# Mutating a minibinder against a DC1 domain-containing protein

The target was a DC1 domain-containing protein from Pentapetalae, possibly a single domain of it: MQKHFSHHHGLVPVDVKAEDEMLCSGCELSLSGSAFACPHSDYRCKFYLHESCFRLPREIQHESHPEHPLKLLSFAPYDESAFTCTVCPRSGNAFVHNCSICQFDLHVE

The starting design was a 64-residue minibinder: NILALIPENNTEARDAIREFMEKLRKGEVTPRYAQRLKKRLAENLTASEYVAVMAAVRELIRQQ

Structure prediction before any mutation:
Amino acid sequence: MQKHFSHHHGLVPVDVKAEDEMLCSGCELSLSGSAFACPHSDYRCKFYLHESCFRLPREIQHESHPEHPLKLLSFAPYDESAFTCTVCPRSGNAFVHNCSICQFDLHVE
Amino acid sequence: NILALIPENNTEARDAIREFMEKLRKGEVTPRYAQRLKKRLAENLTASEYVAVMAAVRELIRQQ
């Protein structure tokens, strides 16, 4: 069982079947194959991450905002945790690379 | 210059940009306002228009 900053329960490696139509709790895109999941899913705790989303660094430097590093947040600091990417028109409610100094938000994809 | 990237009949997006430029001039662009602006633009522009407009918006902010 491995702890991750984005979830209060430990996560365990799982293999997710495509027919289950699961969504990643980080990037909000479809998820199948190797993943990390909350073992309490039978108790109304559905939390799944792509292996790649589980391993996202807590801080990145990105060319679209070279002025400051972007911090990985599990949800945006706005109403309903909603954000709109500053680079493209994608929106989200979960993982975001954020610079609070410059009001810059970037989706994890 | 930014308005040239938006069709003249798209009054919602053009109004959003006019408001942004006024707030930027006054130093009143907050994180919550910036998020509302991006949402409003994304809802009213094509994807290619949004990318171009936001590149110009980022450049204007950088020049301050």

The site consisted mainly of target loops, especially Y78 to P89, beside a strand carrying Q103, F104 and D105. The binder faced it with helix 2, including positions 31 to 42, and helix 3, including positions 47 to 62. All structures and binding effects described here came from computation, so they are plausible estimates and not measurements.

Each round mutated the reference, meaning the best design so far, and was judged against it.

## Round 1: Y50F

Carrying Y50F, the binder was predicted to bind less well than the reference. Binder Y50 had packed against target C88 and P89 and hydrogen-bonded to the backbone of C85. Phenylalanine keeps the ring but lacks the hydroxyl, and the variant could not be placed reliably, suggesting that the hydrogen bond helped anchor helix 3.

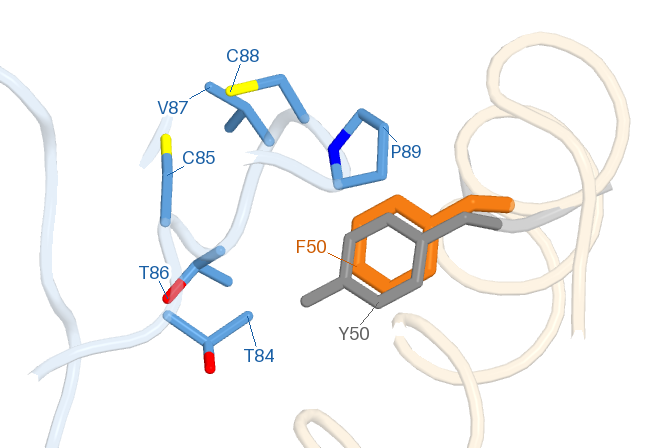
Y50F beside target C85, C88 and P89, with the old side chain in gray, the new one in orange and target residues in blue. Dashes in these pictures mark polar contacts in a single prediction; the text counts only contacts that most of the models share.

## Round 2: M54L

With M54L in place, the binder underperformed the reference in the prediction. M54, on helix 3, had only grazed target T86, and the leucine variant's position on the target was uncertain. So marginal a contact does not explain the loss.

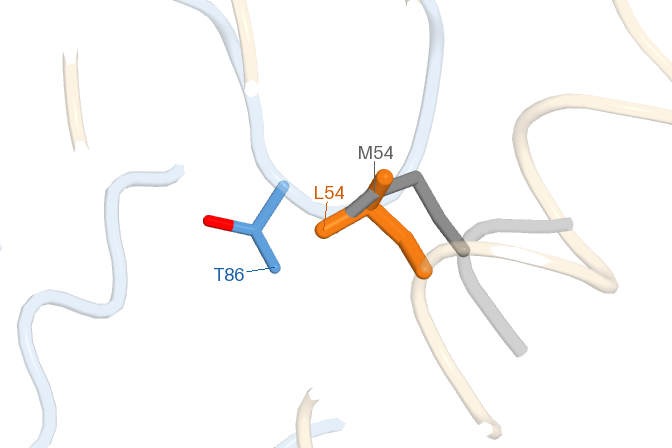
M54L near target T86.

## Round 3: P31T

The P31T variant's modelled grip was looser than before. Binder P31 had rested against target Q103, whereas threonine yielded no dependable binding arrangement. Its branched side chain may have fitted less well than the compact proline ring.

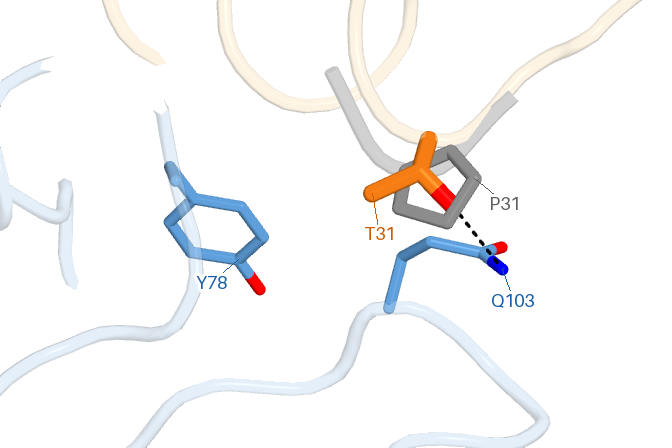
P31T near target Y78 and Q103.

## Round 4: Y50R

The best guess from the model was that Y50R weakened binding, and no convincing complex emerged. Arginine can donate hydrogen bonds, but its flexible, charged chain was probably a poor substitute for an aromatic ring against target C88 and P89.

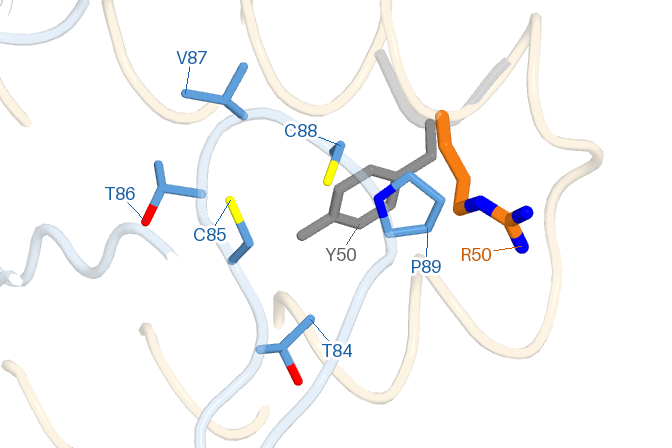
Y50R, laid onto the earlier design's pose, beside target C85, C88 and P89.

## Round 5: Q35N

Predicted affinity improved after Q35N. Binder Q35 had packed against target Y78, F83 and T84, hydrogen-bonding to both the side chain and backbone of T84. Asparagine, shorter by a methylene, kept the Y78 contact and bonded to the backbones of A82 and T84. The shorter amide apparently matched the loop's backbone better, despite giving up some packing. This variant became the reference.

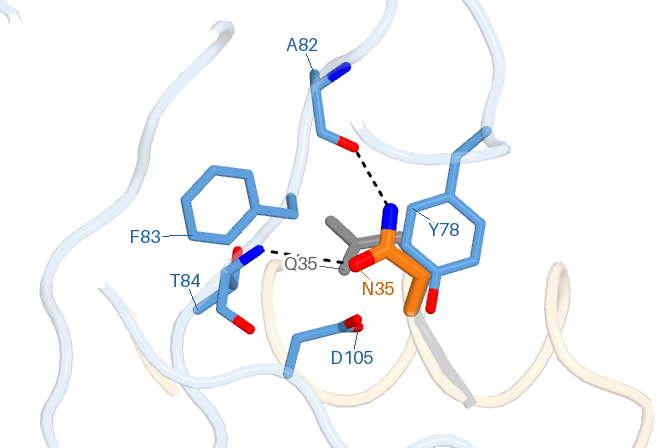
Q35N among target Y78, A82, F83 and T84.

## Round 6: A34L and Y50D

Together, A34L and Y50D likely made a far looser binder, one the model could not place with confidence. Binder A34 had packed against target Q103, where leucine may have been too large, while aspartate removed the ring that lay against target C88 and P89. Either mutation, or both, could have been responsible.

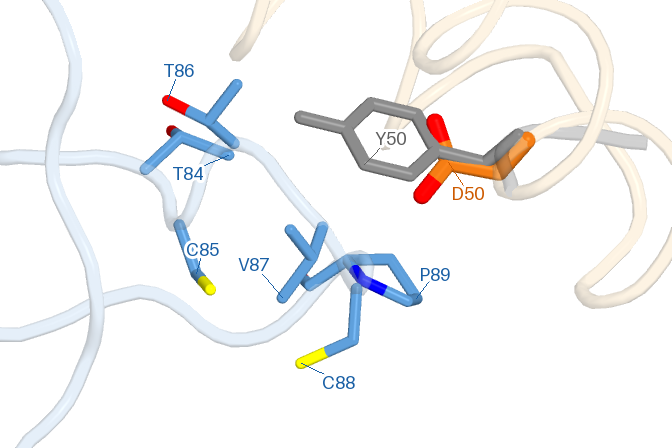
Y50D, laid onto the earlier design's pose, beside target C85, C88 and P89.

## Round 7: P31I

Carrying P31I, the binder was severely impaired in predicted binding. No reliable arrangement replaced the one in which proline met target Q103. Isoleucine branches close to the backbone, as threonine does, but is larger, so the steeper loss hinted at limited space.

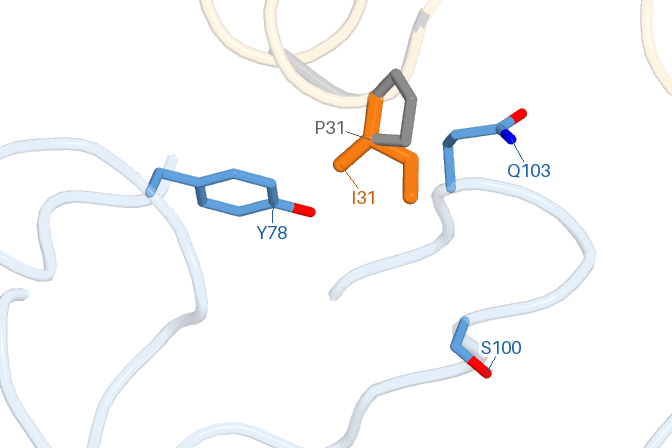
P31I, laid onto the earlier design's pose, near target Y78, S100 and Q103.

## Round 8: N35F

With N35F in place, the binder fell far short of the reference in modelled binding, and its placement became uncertain. Phenylalanine cannot reproduce the amide's hydrogen bonds to the backbones of target A82 and T84. Its ring may also have crowded the loop, even with aromatic Y78 nearby.

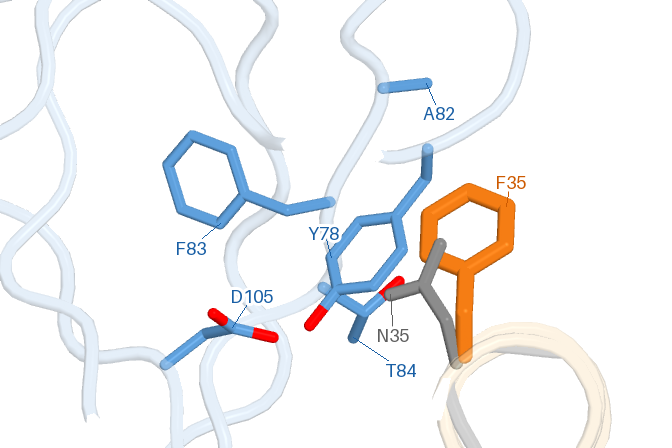
N35F, laid onto the earlier design's pose, among target Y78, A82, F83 and T84.

## Round 9: R32N

The R32N variant's predicted grip was tighter than before. On helix 2, R32 had formed a salt bridge with target D79. Asparagine instead packed against D79 and hydrogen-bonded to its side chain and backbone. Elsewhere, binder P31 gained contact with target Y78, and binder R58 bonded to the backbone of target S64. A short, closely fitted amide may have been worth more than a flexible ion pair. R32N joined Q35N in the reference.

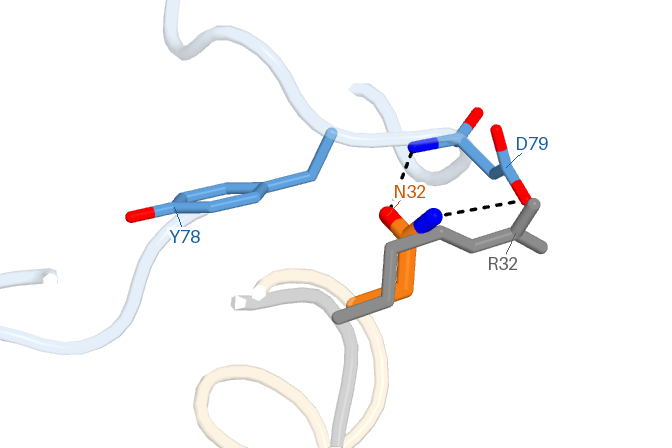
R32N beside target Y78 and D79.

## Round 10: R62Y

By the model's estimate, R62Y weakened binding. Both arginine and tyrosine only brushed target E67, and binder K38 even gained a hydrogen bond to the backbone of target Q103. These contacts do not account for the decline, although removing a positive charge near E67 may have mattered.

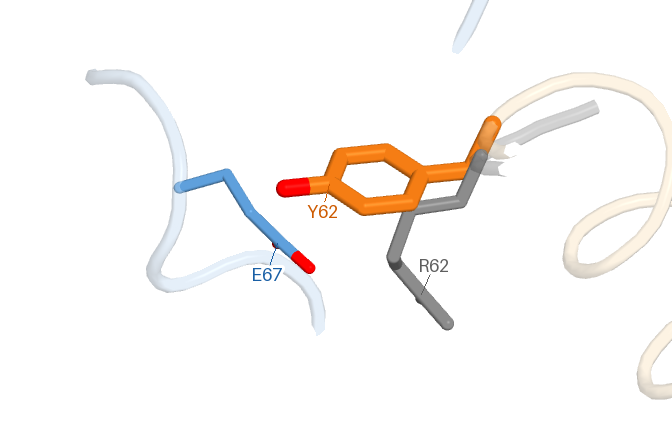
R62Y near target E67.

## Round 11: N32D

Computed affinity was reduced after N32D. Aspartate still packed against target D79 and bonded to its backbone, but lost the hydrogen bond to its side chain and brought like charges together. Because asparagine and aspartate have nearly the same shape, the loss pointed to charge and hydrogen bonding.

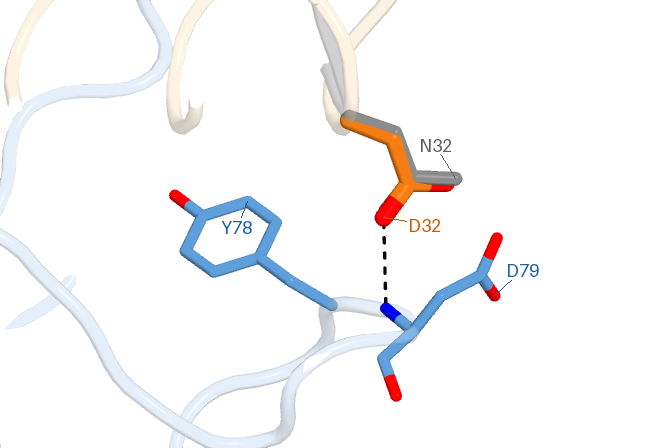
N32D beside target Y78 and D79.

## Round 12: N35H

N35H likely made the binder looser than the reference. Histidine packed against target Y78, A82 and F83 and kept the bond to the A82 backbone, but lost the one to T84. Binder K38 gained a bond to the backbone of target Q103. The added contacts seemingly could not replace an amide bridging A82 and T84.

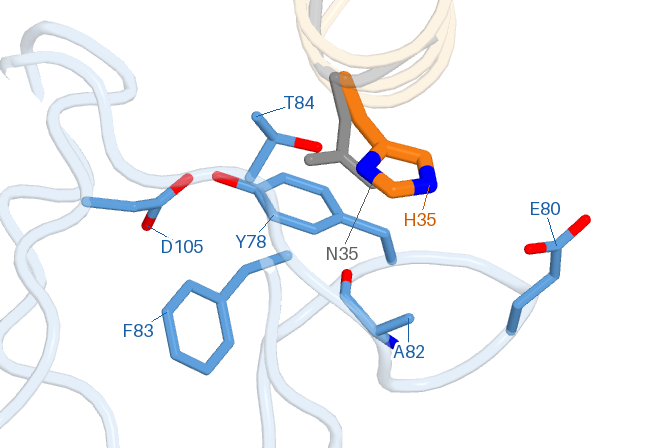
N35H among target Y78, A82, F83 and T84.

## Round 13: A47R

Carrying A47R, the binder was expected to bind far more weakly. A47, on helix 3, had packed against target P89, and arginine left the complex poorly defined. A long, charged side chain probably did not suit this close, nonpolar contact.

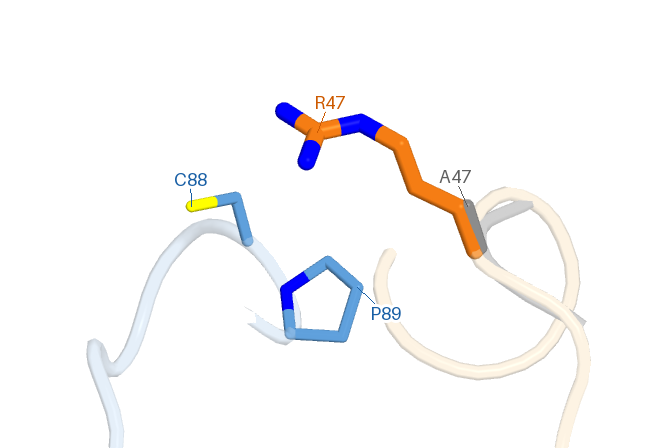
A47R, laid onto the earlier design's pose, near target C88 and P89.

## Round 14: A47L and R58L

With A47L and R58L in place, the binder was predicted to underperform the reference. Leucine at 47 preserved the contact with target P89. Leucine at 58 still met target F104 but lost arginine's packing on T86 and its bond to the S64 backbone, while binder K38 gained a bond to the target Q103 backbone. The losses at 58 offered a plausible cause, but neither mutation was tested alone.

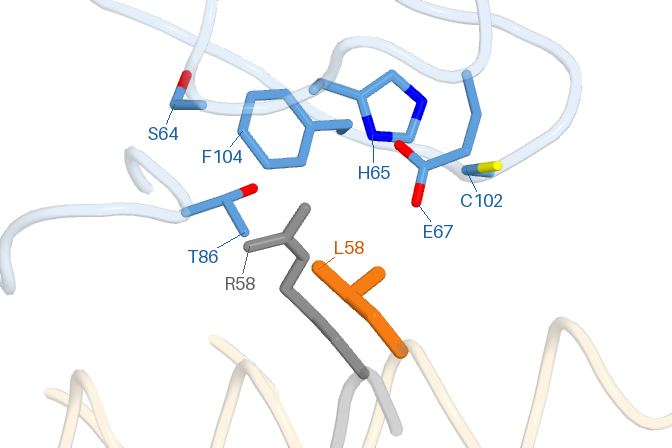
R58L among target S64, T86 and F104.

## Round 15: K39E

The K39E variant's computed grip was much looser than before, with no trustworthy placement on the target. K39, on helix 2, had made only glancing contact with target E80 and T84. Charge acts beyond direct contact, however, and glutamate may have been repelled by this acidic stretch of loop.

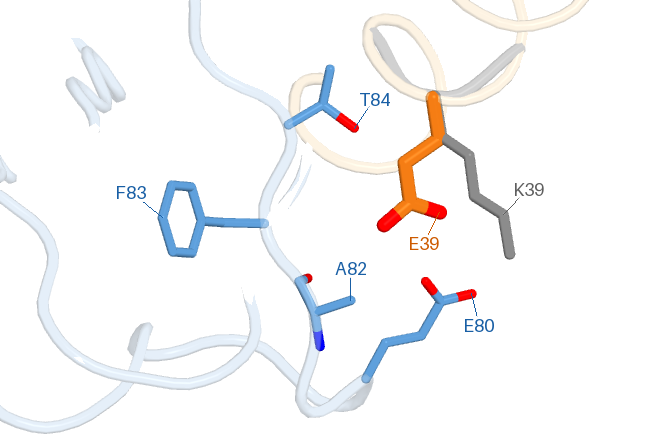
K39E, laid onto the earlier design's pose, near target E80 and T84.

## Round 16: P31G

The model suggested that P31G strengthened binding. Proline had by now packed against target Y78 and Q103, whereas glycine hardly reached either. Lost packing does not itself explain a gain, but removing the side chain may have let helix 2 settle more comfortably, consistent with the threonine and isoleucine results. P31G was carried into the reference.

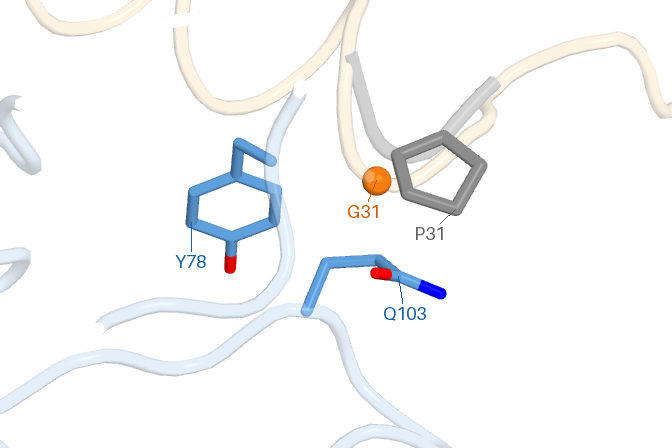
P31G near target Y78 and Q103.

## Round 17: G31L

Predicted affinity dropped sharply after G31L, and the binder's placement was no longer reliable. Leucine added bulk where glycine had sat lightly beside target Y78 and Q103. Since leucine branches farther from the backbone than isoleucine, size seemed a better explanation than branching alone.

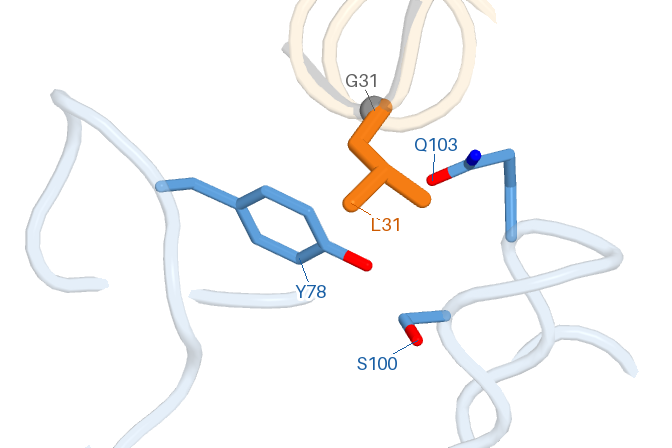
G31L, laid onto the earlier design's pose, near target Y78, S100 and Q103.

## Round 18: R58Q and R62K

R58Q and R62K together likely made a tighter binder. In the current reference, R58 packed against target T86 and F104; glutamine kept that packing and added a hydrogen bond to the backbone of C102. R62 now packed against target E67 and formed a salt bridge with it, and lysine preserved both interactions. Binder I61 also gained contact with target C102. The new contacts may have secured helix 3, though the credit could not be divided between the mutations. Both were kept.

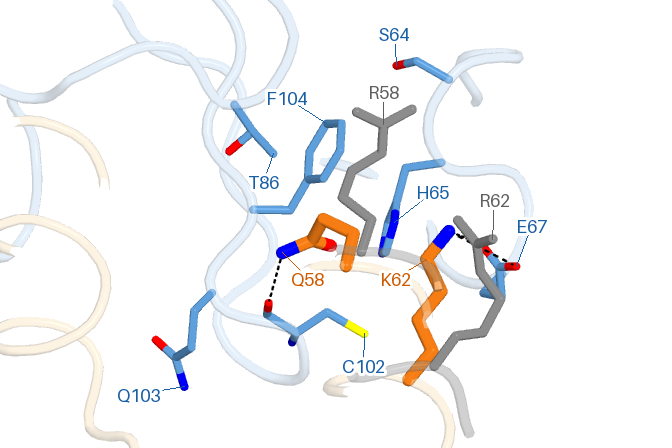
R58Q and R62K among target E67, T86, C102 and F104.

## The final design

The best design combined P31G, R32N, Q35N, R58Q and R62K: NILALIPENNTEARDAIREFMEKLRKGEVTGNYANRLKKRLAENLTASEYVAVMAAVQELIKQQ

It was predicted to bind far better than the starting design, with a confidently modelled interface.

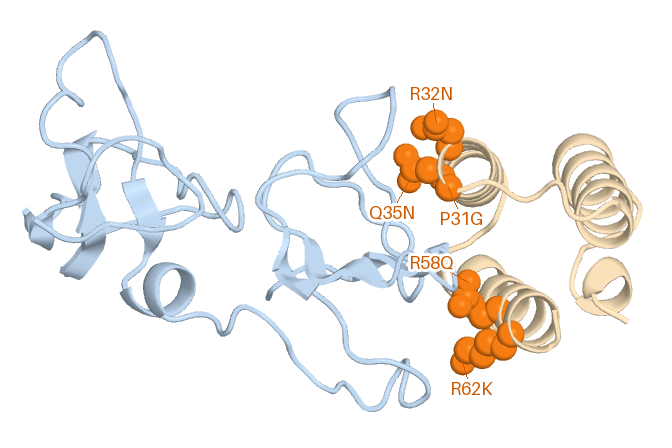
The final complex, with the target in pale blue, the binder in pale orange and side chains differing from the start as orange spheres.

## What this target wants from a binder

On helix 2, the predictions favored small residues and short amides. Glycine did best at 31, where its backbone ultimately hydrogen-bonded to target Q103, the residue that binder A34 also packed against. Asparagine was preferred at 32, against target D79, and at 35, against the backbones of target A82 and T84. Binder K38 bonded to target T84 and T86 and formed a salt bridge with D105, while binder A42 met target P89, though neither position was mutated.

On helix 3, they favored tyrosine at 50, offering a ring to target C88 and P89 and a hydroxyl to the C85 backbone, with alanine at 47 and methionine at 54. Glutamine at 58, against target T86, C102 and F104, and lysine at 62, against target E67, were favored as a pair, with binder I61 also touching C102.

The predictions argued against bulk at 31, rings at 35, acidic residues at 32 or 39, arginine at 47, leucine at 54, tyrosine at 62 and any tested replacement of Y50. Overall, they favored compact side chains that hydrogen-bond to the target's exposed loop backbone, with negative charge kept away from target D79 and E80.